# Changes to a minibinder against an effector binding domain-containing protein

The target is an effector binding domain-containing protein from Undibacterium.

Target sequence: MKQQQIAGFYVSGPCVRTTNAAETGPNGRIPGLWGSFFASQPDLSQSMYGVYSHYASDLHGEFNVTAGVKADIDTTPGVHIQSGSYLAFPAQGTMPDAIIQTWQTIWEHFAQQHDYERAYGTDFEEYLGPESGIIYIGIKPRSV

Starting binder: MLAELEKDGRRLFVFLHPTQSGAKTAVIGSYEEPGRPRVVAFNYLQVSDEVYERVKRLAEEIRRGDESDFDRLAEELERLADEVEEELRRQ

The two are predicted to dock like this:
């Protein structure tokens, strides 16, 4: 896990609005999102991104998910990844287990008190290869 | 995570994606010329554990495979896609 400054960039691809609660059931919207992304036949030589954005509140509220690739032009639909401070959590190994474990590590990390907290601006997953990815969680200084 | 295999402009893939909620999304598919793409997306709650384990095995075979495996894996992918779609229809 590593703290990084990320310059913002645009991710172009389809988007849905959902909740974490909805996604734990059989009628979640995220599978259809990725289905739409792949049906568009994207350039798979680029890294793919899953972007969580437009949080209504925190992890318990509504948010947007965008499935896409980095783009030089703000094409619709898409999302800007906010410039700012992030914690980068690498996921290496057999999938999907490596990514599942990485999300568990993230939840455990933020269950502890730090001098920072989640910003709830943009969070994103970068898919680098069949056994390699990184999850980036936006952070801000903790309110005292 | 994307496992993919290409031969002569044709492509097979499996994408396995757990969400921040912990739900597991899978996509299996093919891009074949001159045919239209086939794409089946689901989460593991929509299919039996046996089918989901077969999806994970297919992902590993595609990751490890090369062009000589392409036709065999394409047939496996099509059969598995049919089974997933059948289970989704029973929902």
């Amino acid at each position: 896990m590593k703290q990084q400054q990320i310059a913002g960039f645009y991710v172009s691809g389809p988007c849905v609005r959902t909740t974490n609660a909805a996604e734990t059931g059989p009628n979640g919207r995220i599978p259809g999102l990725w289905g739409s992304f792949f049906a568009s036949q994207p350039d798979l030589s680029q890294s793919m991104y899953g972007v969580y954005s437009h949080y209504a509140s925190d992890l318990h509220g509504e948010f947007n998910v965008t499935a896409g690739v980095k783009a030089d032009i703000d094409t619709t639909p898409g999302v800007h990844i906010q410039s700012g401070s992030y914690l980068a959590f690498p996921a290496q190994g057999t999938m999907p287990d490596a990514i599942i474990q990485t999300w568990q590590t993230i939840w455990e990390h933020f269950a502890q008190q730090h001098d920072y907290e989640r910003a709830y601006g943009t969070d994103f997953e970068e898919y680098l290869g069949p056994e390699s990815g990184i999850i980036y969680i936006g952070i801000k200084p903790r309110s005292v | 995570m994307l496992a993919e295999l290409e031969k002569d402009g044709r492509r097979l893939f499996v994408f396995l994606h757990p969400t921040q909620s912990g739900a597991k999304t899978a996509v299996i598919g093919s891009y074949e010329e001159p045919g239209r793409p086939r794409v089946v997306a689901f989460n593991y709650l929509q299919v039996s554990d046996e089918v989901y384990e077969r999806v994970k095995r297919l992902a590993e075979e595609i990751r490890r495979g090369d062009e000589s495996d392409f036709d065999r894996l394409a047939e496996e992918l099509e059969r598995l896609a049919d089974e997933v779609e059948e289970e989704l229809r029973r929902q």

All structures and effects on binding described here are computed, not measured in the laboratory.

## F13I/F15I

The starting binder is our reference, and this variant replaces two phenylalanines on its second strand with isoleucine. F13 rests on target F38, while F15 lies against target W34, F38, M48 and Y127. The pair is predicted to impair binding severely. Both isoleucines reach only target F38, so these short, branched side chains may fit the hydrophobic patch poorly.

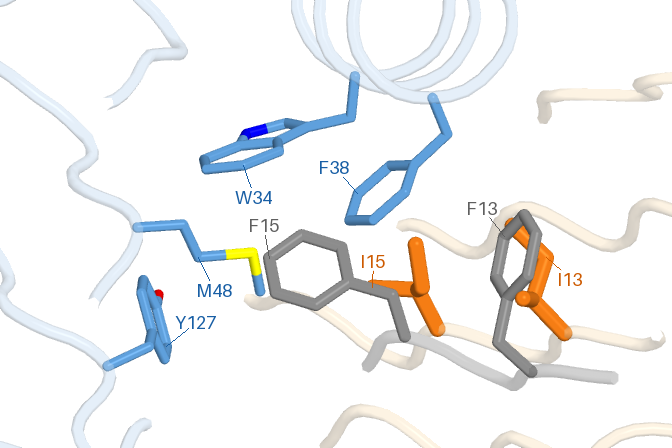
F13I and F15I beside target W34, F38, M48 and Y127, with old side chains gray, new ones orange and target residues blue. Dashes in these pictures mark polar contacts in a single prediction; the text counts only contacts that most of the models share.

## E4F/S21H

On the binder's first strand, E4 just grazes target L44, and loop residue S21 sits against target N20. Changing them to phenylalanine and histidine is predicted to impair binding. F4 settles on target L44, and H21 hydrogen-bonds to target N20 and reaches W107. However, binder Q20 loses its backbone hydrogen bond with target Y52, suggesting that a bulkier neighbour disturbs the loop.

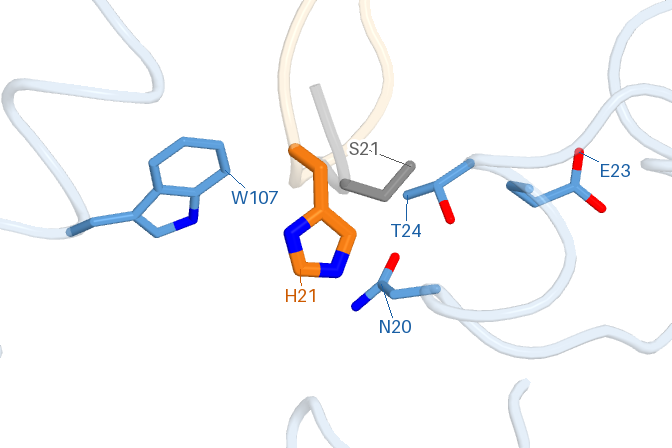
S21H with target N20, E23, T24 and W107.

## F15L/T25L

Leucine replaces both F15, in the hydrophobic patch, and third-strand T25, which touches target P31. The variant is predicted to impair binding. L25 adds target I30 and W34, while L15 gives up target M48 and Y127. Either leucine could be responsible.

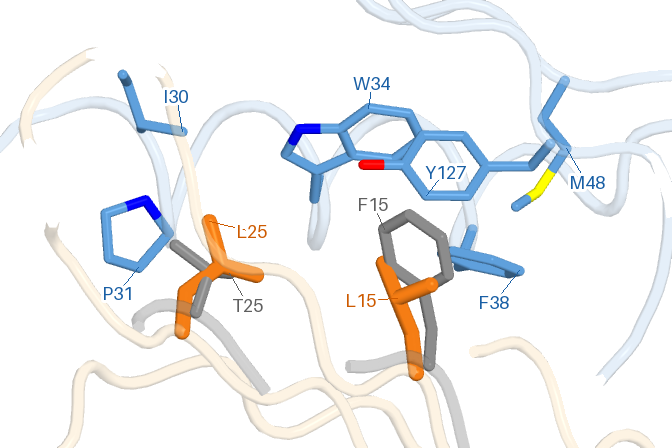
F15L and T25L among target I30, P31, W34, F38, M48 and Y127.

## E4Y/T19G

Here E4, at the edge of target L44, becomes tyrosine, and second-strand T19, against target I30, becomes glycine. This combination is predicted to improve binding and becomes the reference. Y4 covers target L44 and S45, and binder R11 and F13 also meet that leucine. G19 only brushes target Y52, W103 and E125, while binder A23 takes over target I30. The ring may consolidate packing while glycine relieves crowding, but their contributions cannot be separated.

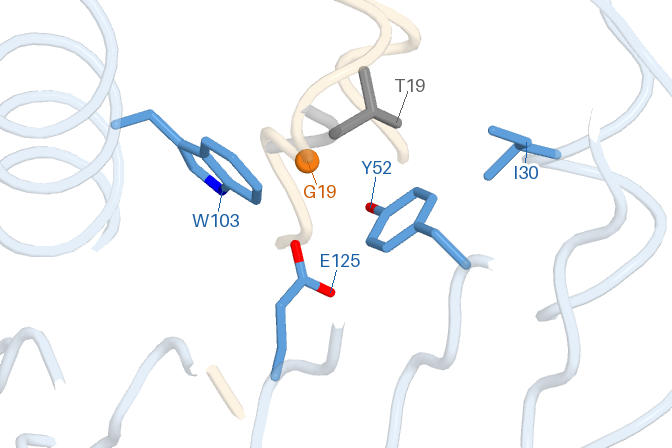
T19G near target I30, Y52, W103 and E125.

## M1V/L2M

At the binder's N-terminus, M1 spans target M95, I99, Y127 and P130 through S132, and L2 contacts target F38, L44 and M48. Substituting valine and methionine, respectively, is predicted to impair binding. V1 occupies the old leucine site and M2 moves to target M95 and P96. The strand's end seems to rearrange, sacrificing the broad coverage of M1.

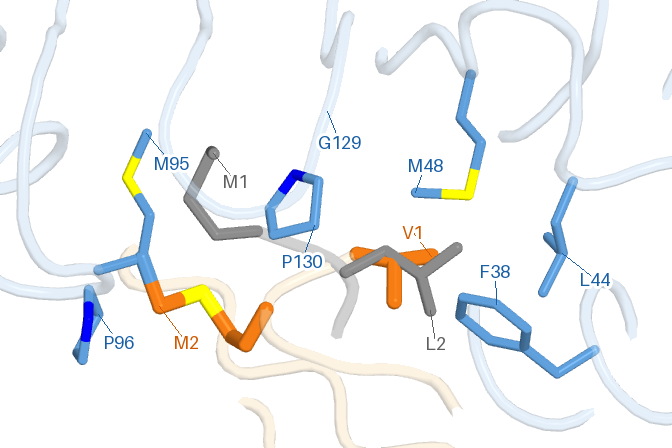
M1V and L2M with target F38, L44, M48, M95, P96 and P130.

## R11W/G35N

Second-strand R11, which leans on target L44, becomes tryptophan, and loop G35, skimming target Q41, becomes asparagine. Predicted binding is essentially unchanged, so the reference stays. W11 keeps the leucine contact and N35 finds no stable partner. The ring apparently offers little beyond the arginine's aliphatic stem.

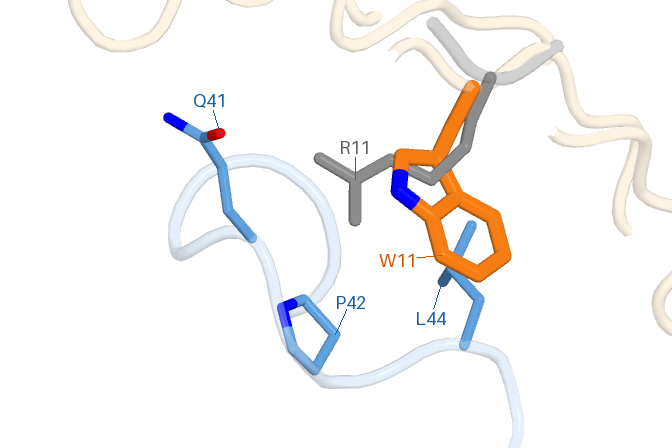
R11W beside target Q41, P42 and L44.

## Y4S/G19R

Serine replaces Y4, which covers target L44 and S45, and arginine replaces G19, near target Y52, W103 and E125. Together they are predicted to impair binding. S4 has no lasting contact. R19 reaches target I30, but the hydrogen bonds from binder H17 to target W34 and from binder Q20 to target Y52 disappear. Lost packing at position 4 and crowding at 19 are both plausible causes.

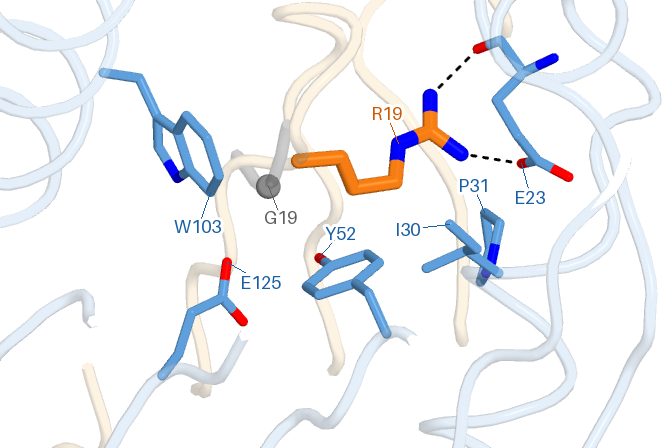
G19R among target E23, I30, P31, Y52, W103 and E125.

## S21L/Y31L

This variant puts leucine at S21, beside target N20, and at third-strand Y31, which hydrogen-bonds to the backbone of target F38 and touches Q41 and L44. It is predicted to impair binding greatly. L21 adds target L59 and W107, but L31 retains only target Q41, and binder R11 and F13 leave target L44. The tyrosine may help hold this edge of the sheet in place.

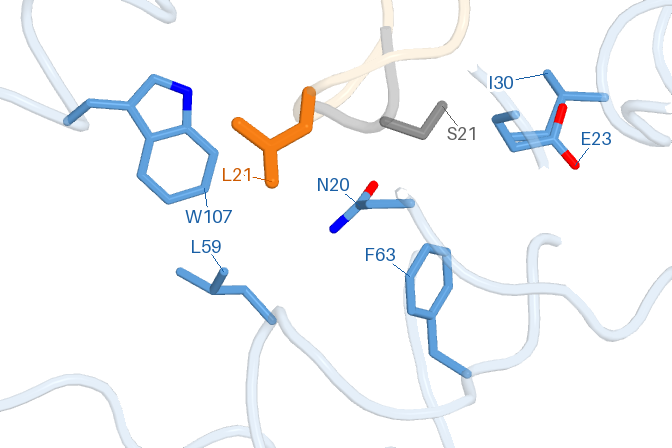
S21L with target N20, E23, I30, L59, F63 and W107.

## L2M/F13P

L2, against target F38, L44 and M48, becomes methionine, and F13, against target F38 and L44, becomes proline. The changes are predicted to impair binding sharply. M2 preserves the leucine's contacts, whereas P13 keeps only target F38. Proline is the likelier cause, since it lacks the amide hydrogen used in strand pairing.

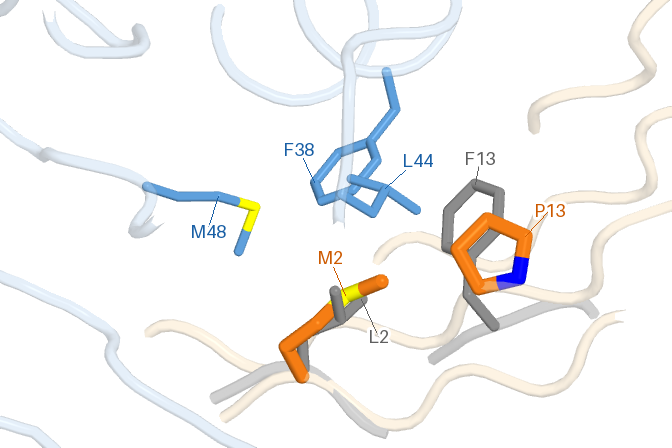
L2M and F13P against target F38, L44 and M48.

## F15I/Y31L

Isoleucine replaces F15 in the hydrophobic patch, and leucine replaces Y31, the partner of the target F38 backbone. This is predicted to impair binding severely. I15 touches only target F38 and L31 only target Q41, and binder H17 loses its hydrogen bond to target W34. Adjacent parts of the interface probably loosen together.

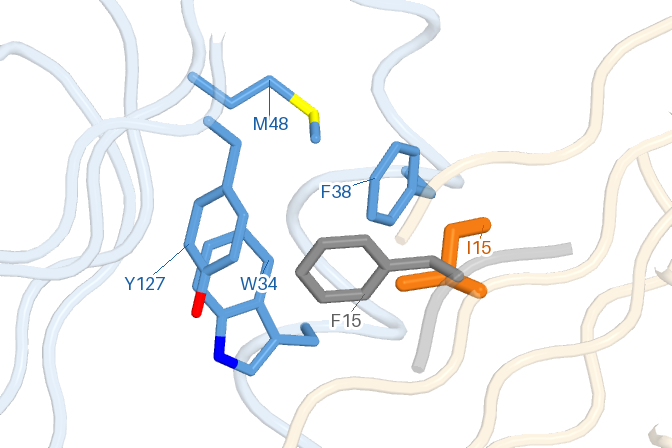
F15I with target W34, F38, M48 and Y127.

## L2I/R63H

L2, on target F38, L44 and M48, becomes isoleucine. Helical R63, which touches target P130 and forms a salt bridge with E131, becomes histidine. Binding is predicted to stay about the same, and neither change is kept. I2 loses target L44, and H63 keeps both neighbours without the salt bridge. That bridge may be dispensable, or offset by a new hydrogen bond from binder Q20 to target Y55.

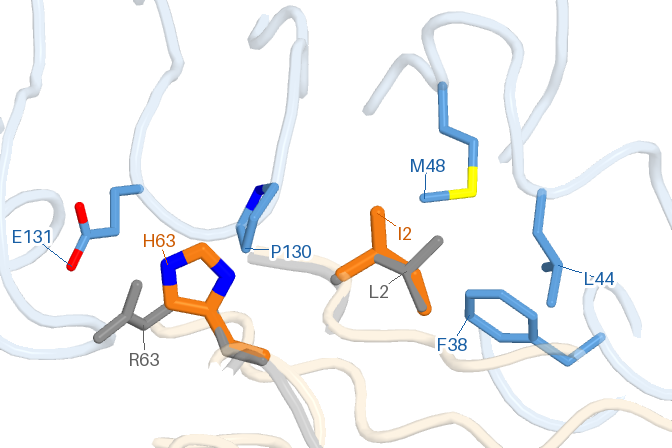
L2I and R63H with target F38, L44, M48, P130 and E131.

## F15A/L16E

On the second strand, alanine replaces F15, which contacts target W34, F38, M48 and Y127, and glutamate replaces L16, which rests on target P96. Predicted binding hardly moves, and the reference stands. A15 retains only target F38, E16 meets target M95, and binder H17 loses hydrogen bonds. New packing by binder M1, H17 and Q20 might compensate, but the contacts do not really explain this tolerance.

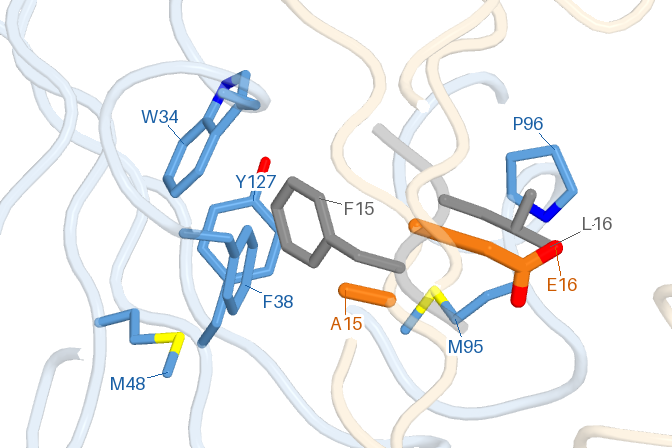
F15A and L16E among target W34, F38, M48, M95, P96 and Y127.

## F15M/Y52V

F15, in the same patch, becomes methionine, while the binder's helical Y52, in glancing contact with target P96, becomes valine. The pair is predicted to impair binding. M15 keeps all the phenylalanine's partners, and V52 has no persistent contact. The cause is unclear, though binder A23, T25 and Q46 each lose packing, hinting at a shift in the fit.

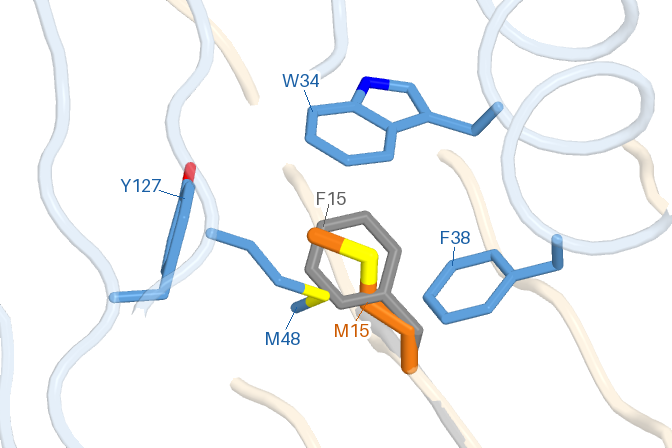
F15M against target W34, F38, M48 and Y127.

## L2H/G22Q

Histidine replaces L2, on target F38, L44 and M48, and glutamine replaces third-strand G22, which brushes target E23. These changes are predicted to impair binding. Q22 finds target W107, while H2 keeps target M48 but turns toward Y127 and G129. Binder F13 and Y31 also leave target L44, so a polar ring may suit this hydrophobic cluster poorly.

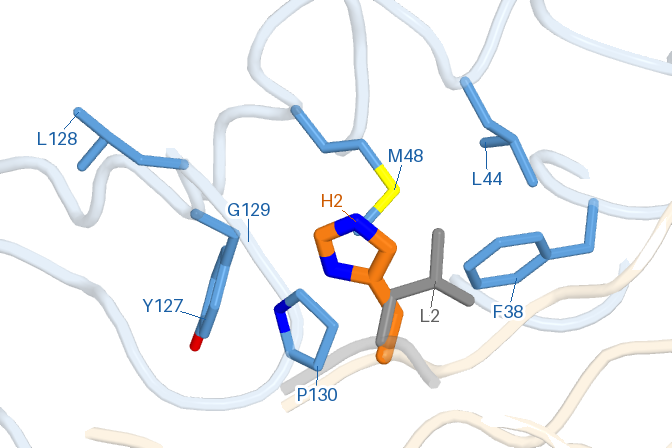
L2H with target F38, L44, M48, Y127 and G129.

## Y31F/R63E

This variant removes the hydroxyl of Y31, which bonds to the target F38 backbone, and reverses the charge of R63, paired with target E131. It is predicted to impair binding strongly. F31 holds only target Q41, and E63 touches target P130 with its negative charge close to E131. The missing hydrogen bond and the repulsion could both contribute.

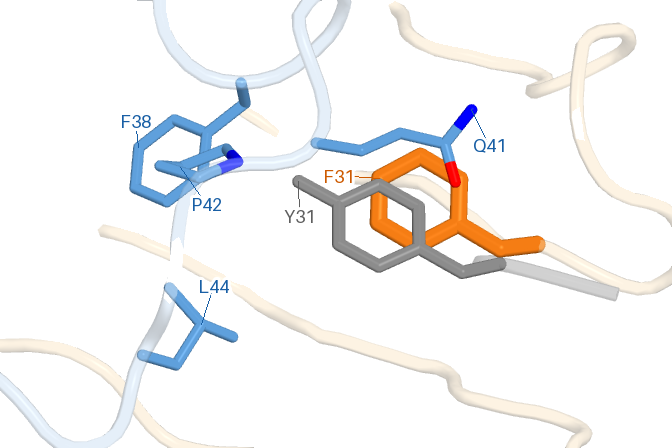
Y31F beside target F38, Q41, P42 and L44.

## Y4V/F15I

Y4, over target L44 and S45, becomes valine, and F15, in the hydrophobic patch, becomes isoleucine. Replacing both rings is predicted to impair binding greatly. V4 keeps only target L44, I15 keeps only target F38, and binder Y31 loses its hydrogen bond. Every variant containing F15I has fared much worse, which implicates isoleucine, although it never appears alone.

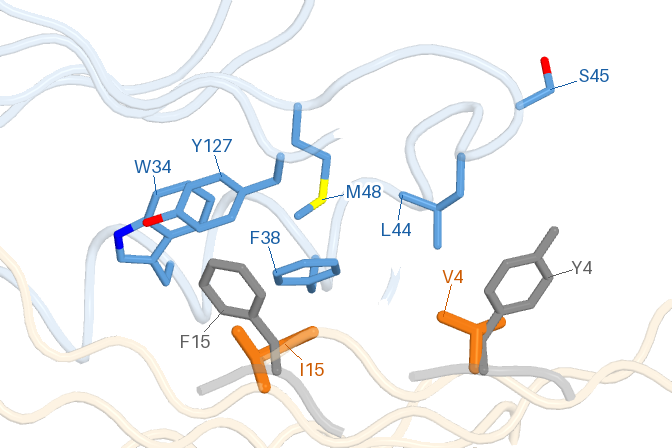
Y4V and F15I with target W34, F38, L44, S45, M48 and Y127.

## R11K/K24E

R11, against target L44, becomes lysine, and third-strand K24, with no consistent target contact, becomes glutamate. The variant is predicted to improve binding, and both changes are kept. K11 stays on target L44 and E24 meets target I100, while binder A23 leaves target I30. The added packing or altered charge may help, but no new salt bridge appears and neither change can be credited alone.

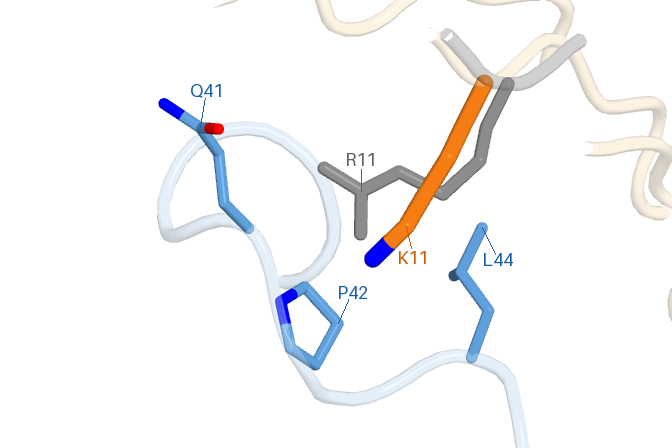
R11K near target Q41, P42 and L44.

## E4Y/R11K/T19G/K24E

The best design carries these four changes, which together are predicted to improve binding greatly over the start. Its interface is modelled with confidence.

Final binder: MLAYLEKDGRKLFVFLHPGQSGAETAVIGSYEEPGRPRVVAFNYLQVSDEVYERVKRLAEEIRRGDESDFDRLAEELERLADEVEEELRRQ

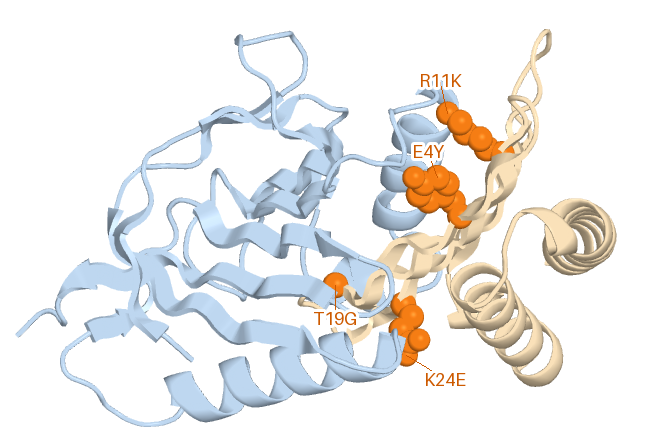
The whole final complex, with the target pale blue, the binder pale orange and side chains that differ from the start as orange spheres.

## What this target wants from a binder

The predictions favor a sheet that lays hydrophobic side chains across target W34, F38, L44 and M48. On the binder, that means leucine or isoleucine at 2, tyrosine at 4, phenylalanine at 13 and 15, and tyrosine at 31 to hydrogen-bond to the target backbone. The ring at 15 is not indispensable, since alanine is tolerated alongside L16E.

Binder M1 covers the target loop around P130, with arginine or histidine acceptable nearby at 63. Binder H17 hydrogen-bonds to target W34, E125 and Y127, binder P18 fits against target P96, I99 and I100, and binder Q20 bonds to target N20 and Y52. These three are never varied, so their importance is inferred from the structure. Beside them, the predictions favor small residues, glycine at 19 and serine at 21, and elsewhere the pairing of K11 with E24.

The changes to avoid, each seen only with a second change, are isoleucine at 15, proline or isoleucine at 13, loss of the hydroxyl at 31, bulk at 19 or 21, and an acid at 63 facing target E131. Extra contacts alone are a poor guide, as several variants gain them while losing hydrogen bonds or packing around target L44 and are predicted to bind more weakly.